The surface that this minibinder covered on Mos transposase was largely helical. It ran from the start of the chain across a patch of nonpolar side chains to a cluster of arginines and lysines, and the binder lay against it with its first and second helices. The structures and all effects on binding described here came from computational prediction, and none was measured.

Target sequence: MRYTEQFKKGMARAIVAKGMDYKELSEKVGIHADTLRRWTKQYRDEVAEDQSKRKNYSDDYKKSVVKEMLLEGVTYKEMARRTGVSAPTLSYWDDRYRYEVMDDLTKESRRKKKQRYIKEMRWHRYGSSAGRYE

Starting binder sequence: SDKVEEIRATVELLKDAFKKALNAPPGSEEAEKLFENLEFMLKIFYGDLFEDIKFGMFESEEEVEQAMELLKELAELRKEVIREHKINKKAKKQ

The first round changed the binder's glutamate 59 to isoleucine, and the modelled interaction stayed about the same. This loop glutamate had only grazed the target's Pro88, and isoleucine found no lasting partner, as might be expected at the fringe of an interface. The change was not kept.

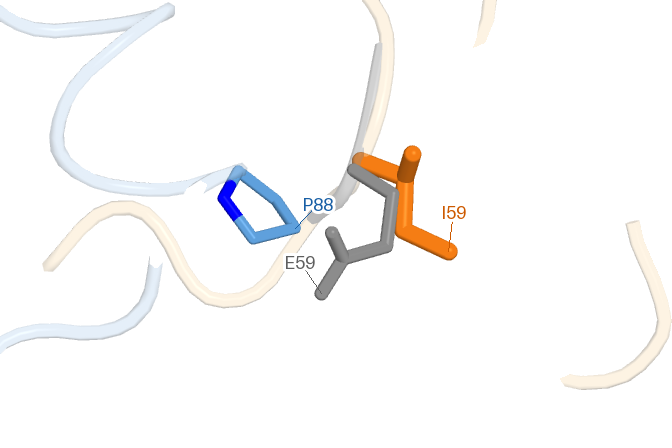
Glutamate 59 to isoleucine near the target's Pro88, with the old side chain in gray, the new one in orange and target residues in blue. Throughout, dashed lines are the polar contacts of just the one model drawn; the description keeps to bonds found in a majority of the models.

Round two paired threonine 10 to serine with phenylalanine 55 to tyrosine, and the modelled interaction weakened. In the first helix, serine preserved the hydrogen bond to the target's Thr4 but, lacking threonine's methyl group, no longer packed against Phe7. In the second helix, tyrosine still lay against the target's Arg54 and also reached Tyr57. The binder's Leu13 and Phe45 lost some packing as well. Neither change could be blamed alone, and both were dropped.

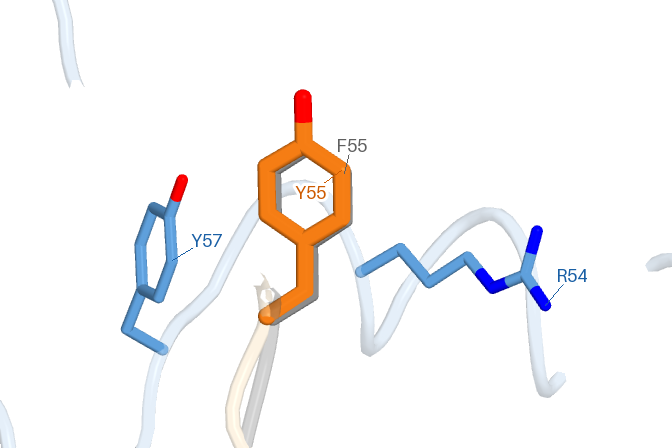
Phenylalanine 55 to tyrosine, with the target's Arg54 and Tyr57.

Changing phenylalanine 40 to asparagine, in the second helix, left the modelled interaction essentially level. The ring had rested on the target's Met20, Leu25, Lys28 and Val29, whereas asparagine touched only Lys28 and hydrogen-bonded to its backbone. The binder shifted, bringing its Lys54 against the target's Tyr57 and Ser58, which may have offset the lost packing. Phe40 stayed.

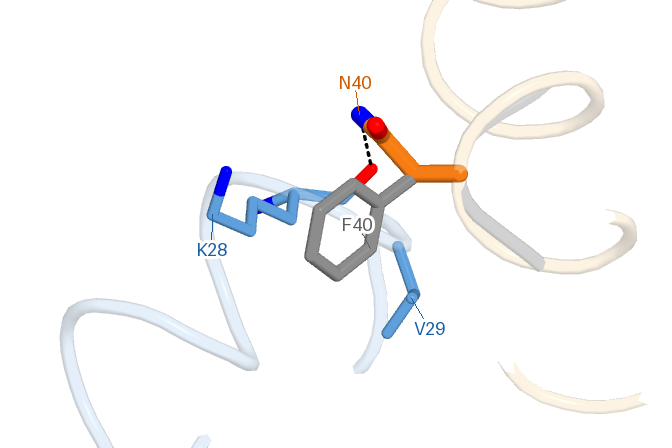
Phenylalanine 40 to asparagine, with the target's Lys28 and Val29.

Next came leucine 13 to phenylalanine together with phenylalanine 40 to leucine. The modelled interaction became far weaker. Leu13, in the first helix, had nestled against the target's Met1, Tyr3 and Phe7, but the altered binder could not be placed with confidence, so no new contacts could be read. Since position 40 had tolerated asparagine, crowding at position 13 was a plausible but unproven cause. The pair was discarded.

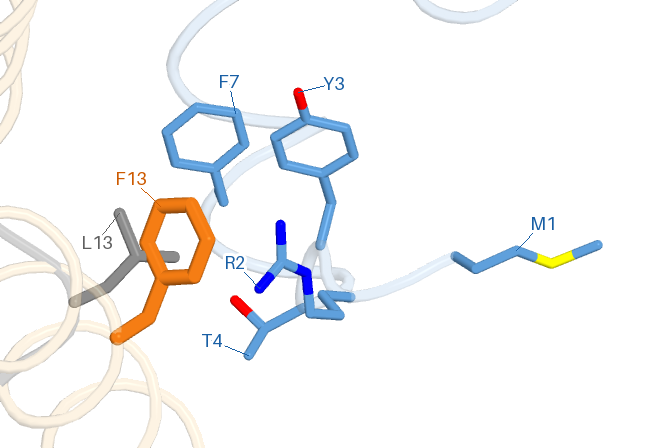
Leucine 13 to phenylalanine, with the target's Met1, Tyr3 and Phe7 among the residues drawn.

With phenylalanine 45 to tyrosine, the modelled interaction was weaker. Both rings reached from the second helix to the target's Phe7, Gly10 and Met11, and tyrosine added a hydrogen bond to the Phe7 backbone. That bond perhaps failed to repay the cost of removing a hydroxyl from water and placing it in a nonpolar patch. Phenylalanine was retained.

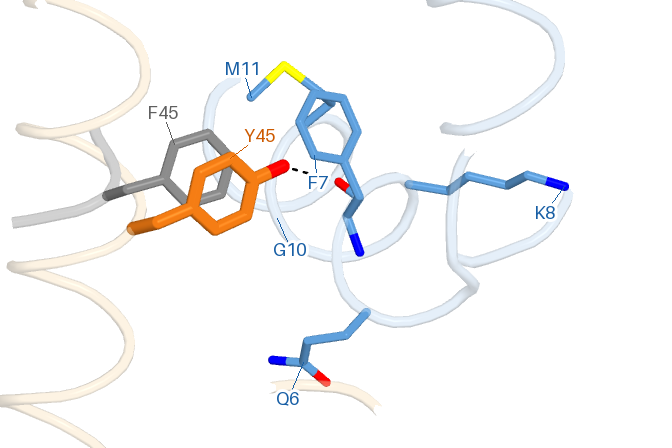
Phenylalanine 45 to tyrosine, with target residues including Phe7, Gly10 and Met11.

Round six, methionine 41 to valine, made no clear difference to the modelled interaction. The shorter side chain met the same target residues, Phe7 and Val29, suggesting that this second-helix site did not need methionine's length. The change was set aside.

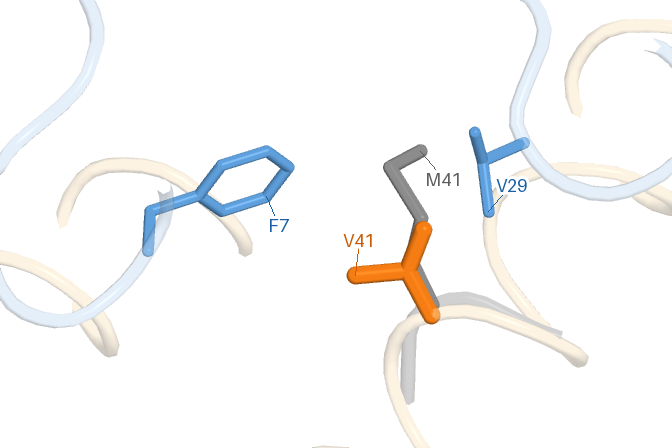
Methionine 41 to valine, with the target's Phe7 and Val29.

The modelled interaction also held steady after aspartate 52 to asparagine, further along that helix. A salt bridge with the target's Arg54 became a hydrogen bond as the binder shifted, so a neutral group of similar size apparently sufficed here. The starting sequence remained the best design so far.

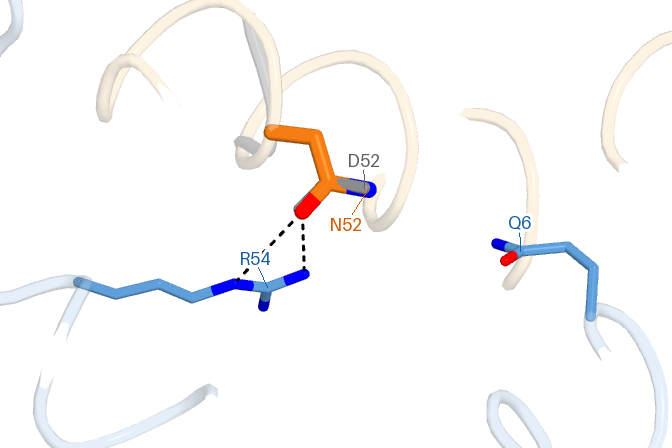
Aspartate 52 to asparagine, with the target's Gln6 and Arg54.

Round eight combined aspartate 48 to phenylalanine with glutamate 51 to serine, both in the second helix, and the modelled interaction grew stronger. Asp48 had formed a salt bridge with the target's Arg13, while the new ring spread over Gly10, Arg13, Ala14 and Lys18. Glycine and alanine leave room on a helix face, and the stems of arginine and lysine offer nonpolar surface. Ser51 traded salt bridges with the target's Lys18 and Arg54 for a hydrogen bond to Arg54.

The binder also settled differently: its Asp52 picked up the salt bridge to Arg13, and its Ile44 moved from the target's Met11 to Lys18. Broader packing may have outweighed the lost charges, although the changes were not tested separately. Both entered the best design so far.

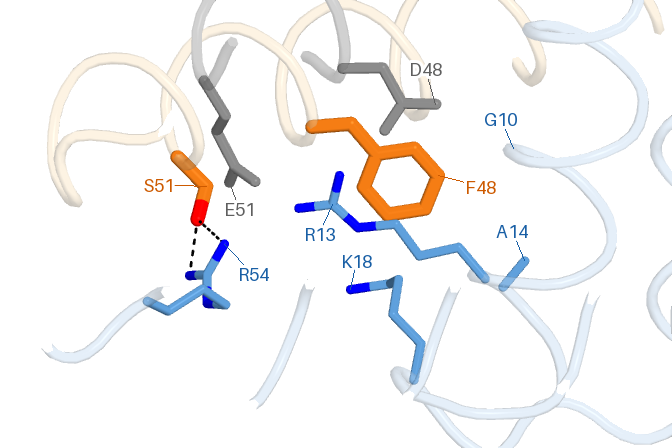
Aspartate 48 to phenylalanine and glutamate 51 to serine, with the target's Gly10, Arg13, Ala14, Lys18 and Arg54.

Glutamate 36 to histidine and phenylalanine 45 to histidine followed, weakening the modelled interaction. Glu36, in the second helix, had merely brushed the target's Lys28. His36 hydrogen-bonded to the target's Glu27, while the binder's Lys33 lost its bond to that residue's backbone. His45 held on to the target's Phe7 but gave up Gly10 and Met11. As with tyrosine, a more polar ring may have suited this patch poorly, though either change could have contributed. Neither was kept.

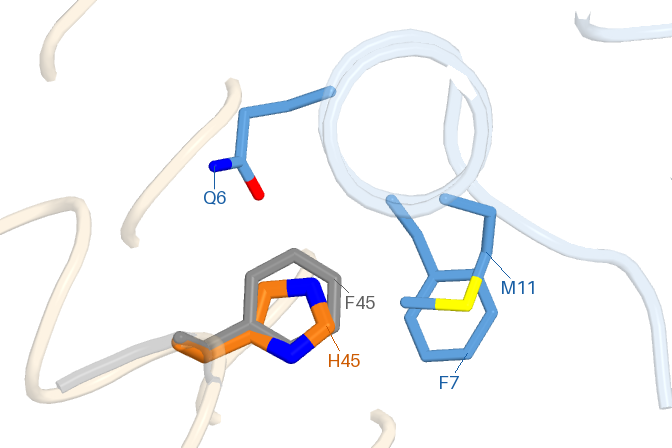
Phenylalanine 45 to histidine, with the target's Gln6, Phe7 and Met11.

In round ten, leucine 13 to methionine strengthened the modelled interaction. Leucine by then touched the target's Tyr3 and Phe7, and methionine extended that packing to Met1 and Thr4. Its longer, unbranched chain probably followed the contour of the target's opening loop more closely. Met13 was carried forward.

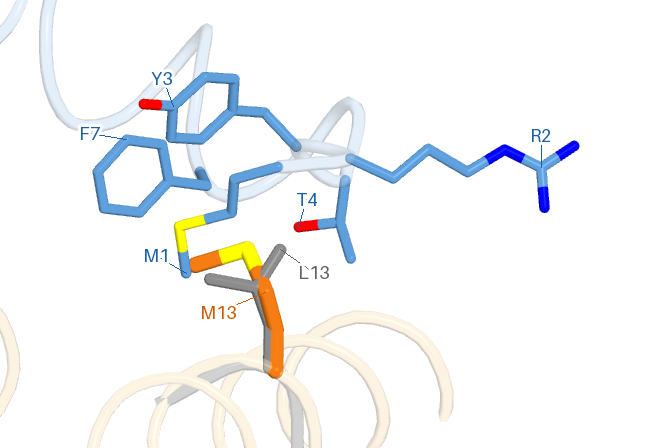
Leucine 13 to methionine, with the target's Met1, Arg2, Tyr3, Thr4 and Phe7.

When phenylalanine 48 to tyrosine was joined with phenylalanine 55 to tryptophan, the modelled interaction was little changed. Tyr48 hydrogen-bonded to the backbone of the target's Gly10 and Ala14 but no longer packed on Ala14 or Lys18. Trp55 stayed against the target's Arg54 and lost Lys55. Gains and losses may have cancelled, and the pair was not adopted.

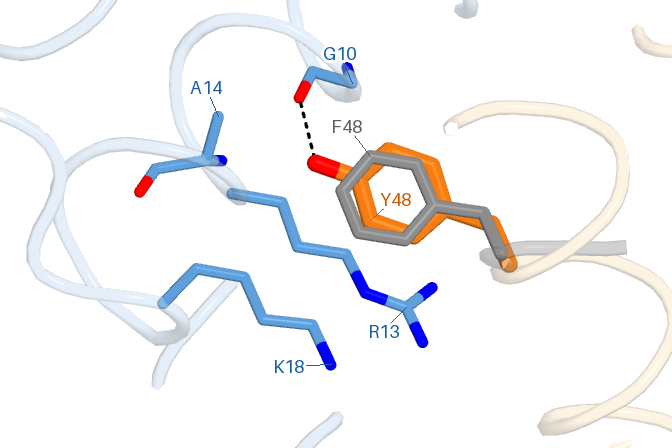
Phenylalanine 48 to tyrosine, with the target's Gly10, Arg13, Ala14 and Lys18.

Methionine 13 to tryptophan gave a weaker modelled interaction. Tryptophan still met the target's Met1, Tyr3 and Phe7 and added a hydrogen bond to the Arg2 backbone, but lost Thr4. A bulky, rigid ring seemed to fit this loop less well than a flexible chain, in keeping with the suspicion about phenylalanine in round four. Methionine stayed.

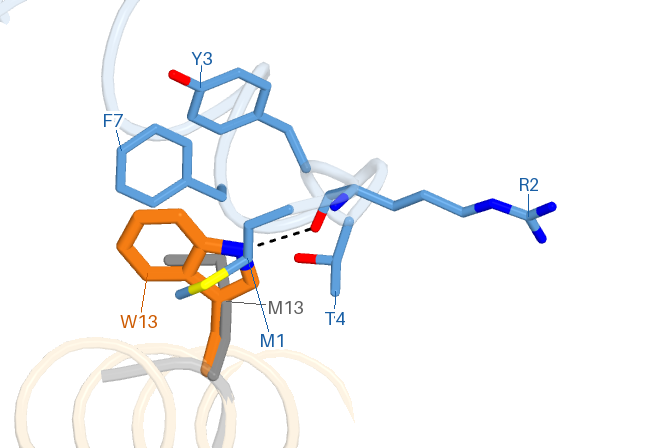
Methionine 13 to tryptophan, with the target's Met1, Arg2, Tyr3, Thr4 and Phe7.

Round thirteen changed phenylalanine 55 to aspartate, and the modelled interaction became stronger. The ring had lain against the target's Arg54 and Lys55. Aspartate kept the contact with Arg54 and added a salt bridge to it, while the binder's Ser51 lost its hydrogen bond to that arginine. A complementary charge apparently served better here than aromatic surface, and Asp55 joined the best design so far.

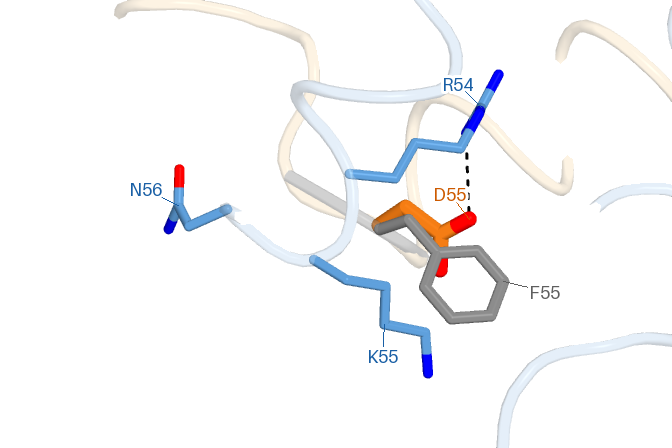
Phenylalanine 55 to aspartate, with the target's Arg54, Lys55 and Asn56.

After phenylalanine 48 to tryptophan, the modelled interaction weakened. The larger ring covered less, retaining the target's Gly10 and Arg13 but losing Ala14 and Lys18, and the binder's Thr10 lost a hydrogen bond to Gln6. Tyrosine had lost the same packing but made backbone hydrogen bonds, which may explain why it seemed tolerated. Phe48 was retained.

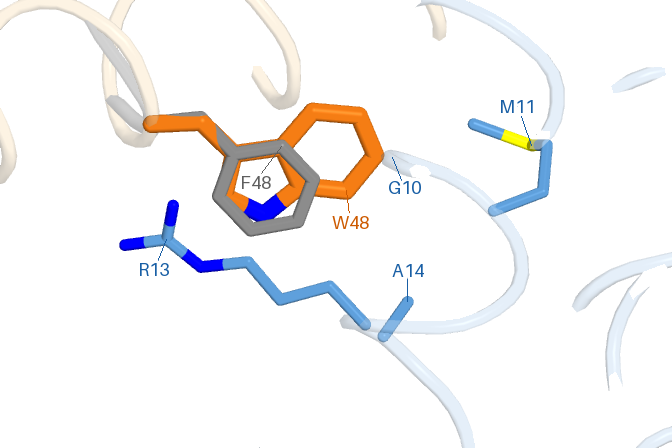
Phenylalanine 48 to tryptophan, with the target's Gly10, Met11, Arg13 and Ala14.

Aspartate 52 to glutamate made the modelled interaction much weaker. Aspartate had bridged the target's Arg13 and Arg54. Glutamate, one carbon longer, kept only Arg54 and came close to the target's negatively charged Asp50. Contacts also rearranged around the binder's Thr10, Met13 and Phase45-bearing helix. Given that asparagine had been tolerated earlier, the likely problem was extra reach that put the charge in a repulsive spot. The change was rejected.

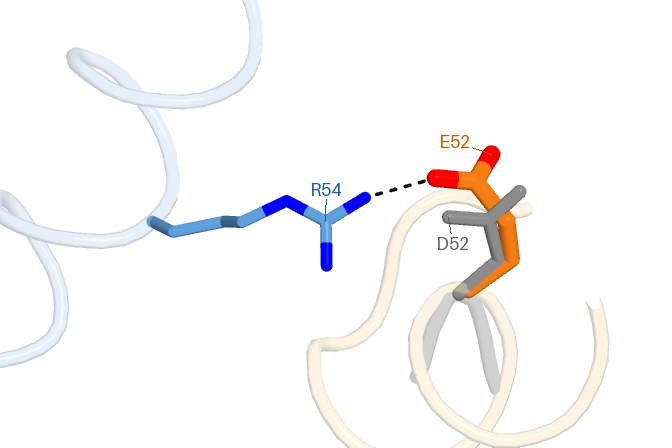
Aspartate 52 to glutamate, with the target's Arg54.

Changing threonine 10 to isoleucine resulted in a weaker modelled interaction. Threonine had hydrogen-bonded to the target's Thr4 and Gln6 while packing on Phe7. Isoleucine packed on Gln6 and Phe7 but had no hydroxyl for those bonds, and the binder's Ile7, Met13 and Met57 each lost some packing. Together with the serine round, this suggested that both threonine's hydroxyl and its methyl were useful. Thr10 remained.

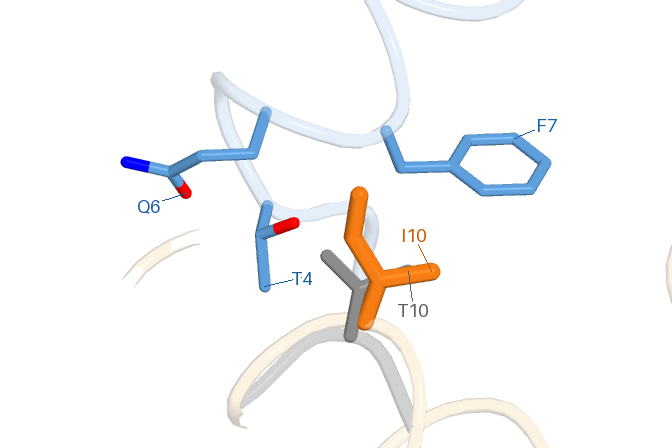
Threonine 10 to isoleucine, with the target's Thr4, Gln6 and Phe7.

The best design overall was the one from round thirteen, carrying Met13, Phe48, Ser51 and Asp55. Its modelled interaction was far stronger than that of the starting binder, and its interface was predicted with confidence.

Final binder sequence: SDKVEEIRATVEMLKDAFKKALNAPPGSEEAEKLFENLEFMLKIFYGFLFSDIKDGMFESEEEVEQAMELLKELAELRKEVIREHKINKKAKKQ

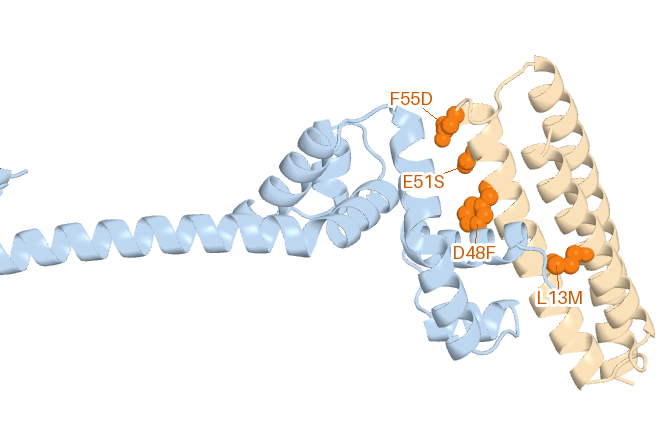
The whole final complex, with the target in pale blue, the binder in pale orange and the side chains that differ from the start as orange spheres.

Against this target, the predictions favored close nonpolar packing around Phe7 and short acidic side chains facing Arg13 and Arg54. On the binder's first helix, that meant threonine at position 10 to combine hydrogen bonding with packing, and flexible methionine at 13 to follow the target's opening loop. On the second helix, it meant phenylalanine at 45 against the target's Phe7, Gly10 and Met11, phenylalanine at 48 (introduced alongside Ser51) over Gly10 and Ala14, and aspartates at 52 and 55 for the arginines. Binder positions 40, 41 and 59 had some latitude. The predictions argued against bulky rings at 13, polar rings at 45, tryptophan at 48, losing the hydroxyl at 10, and an acid at 52 long enough to approach the target's Asp50.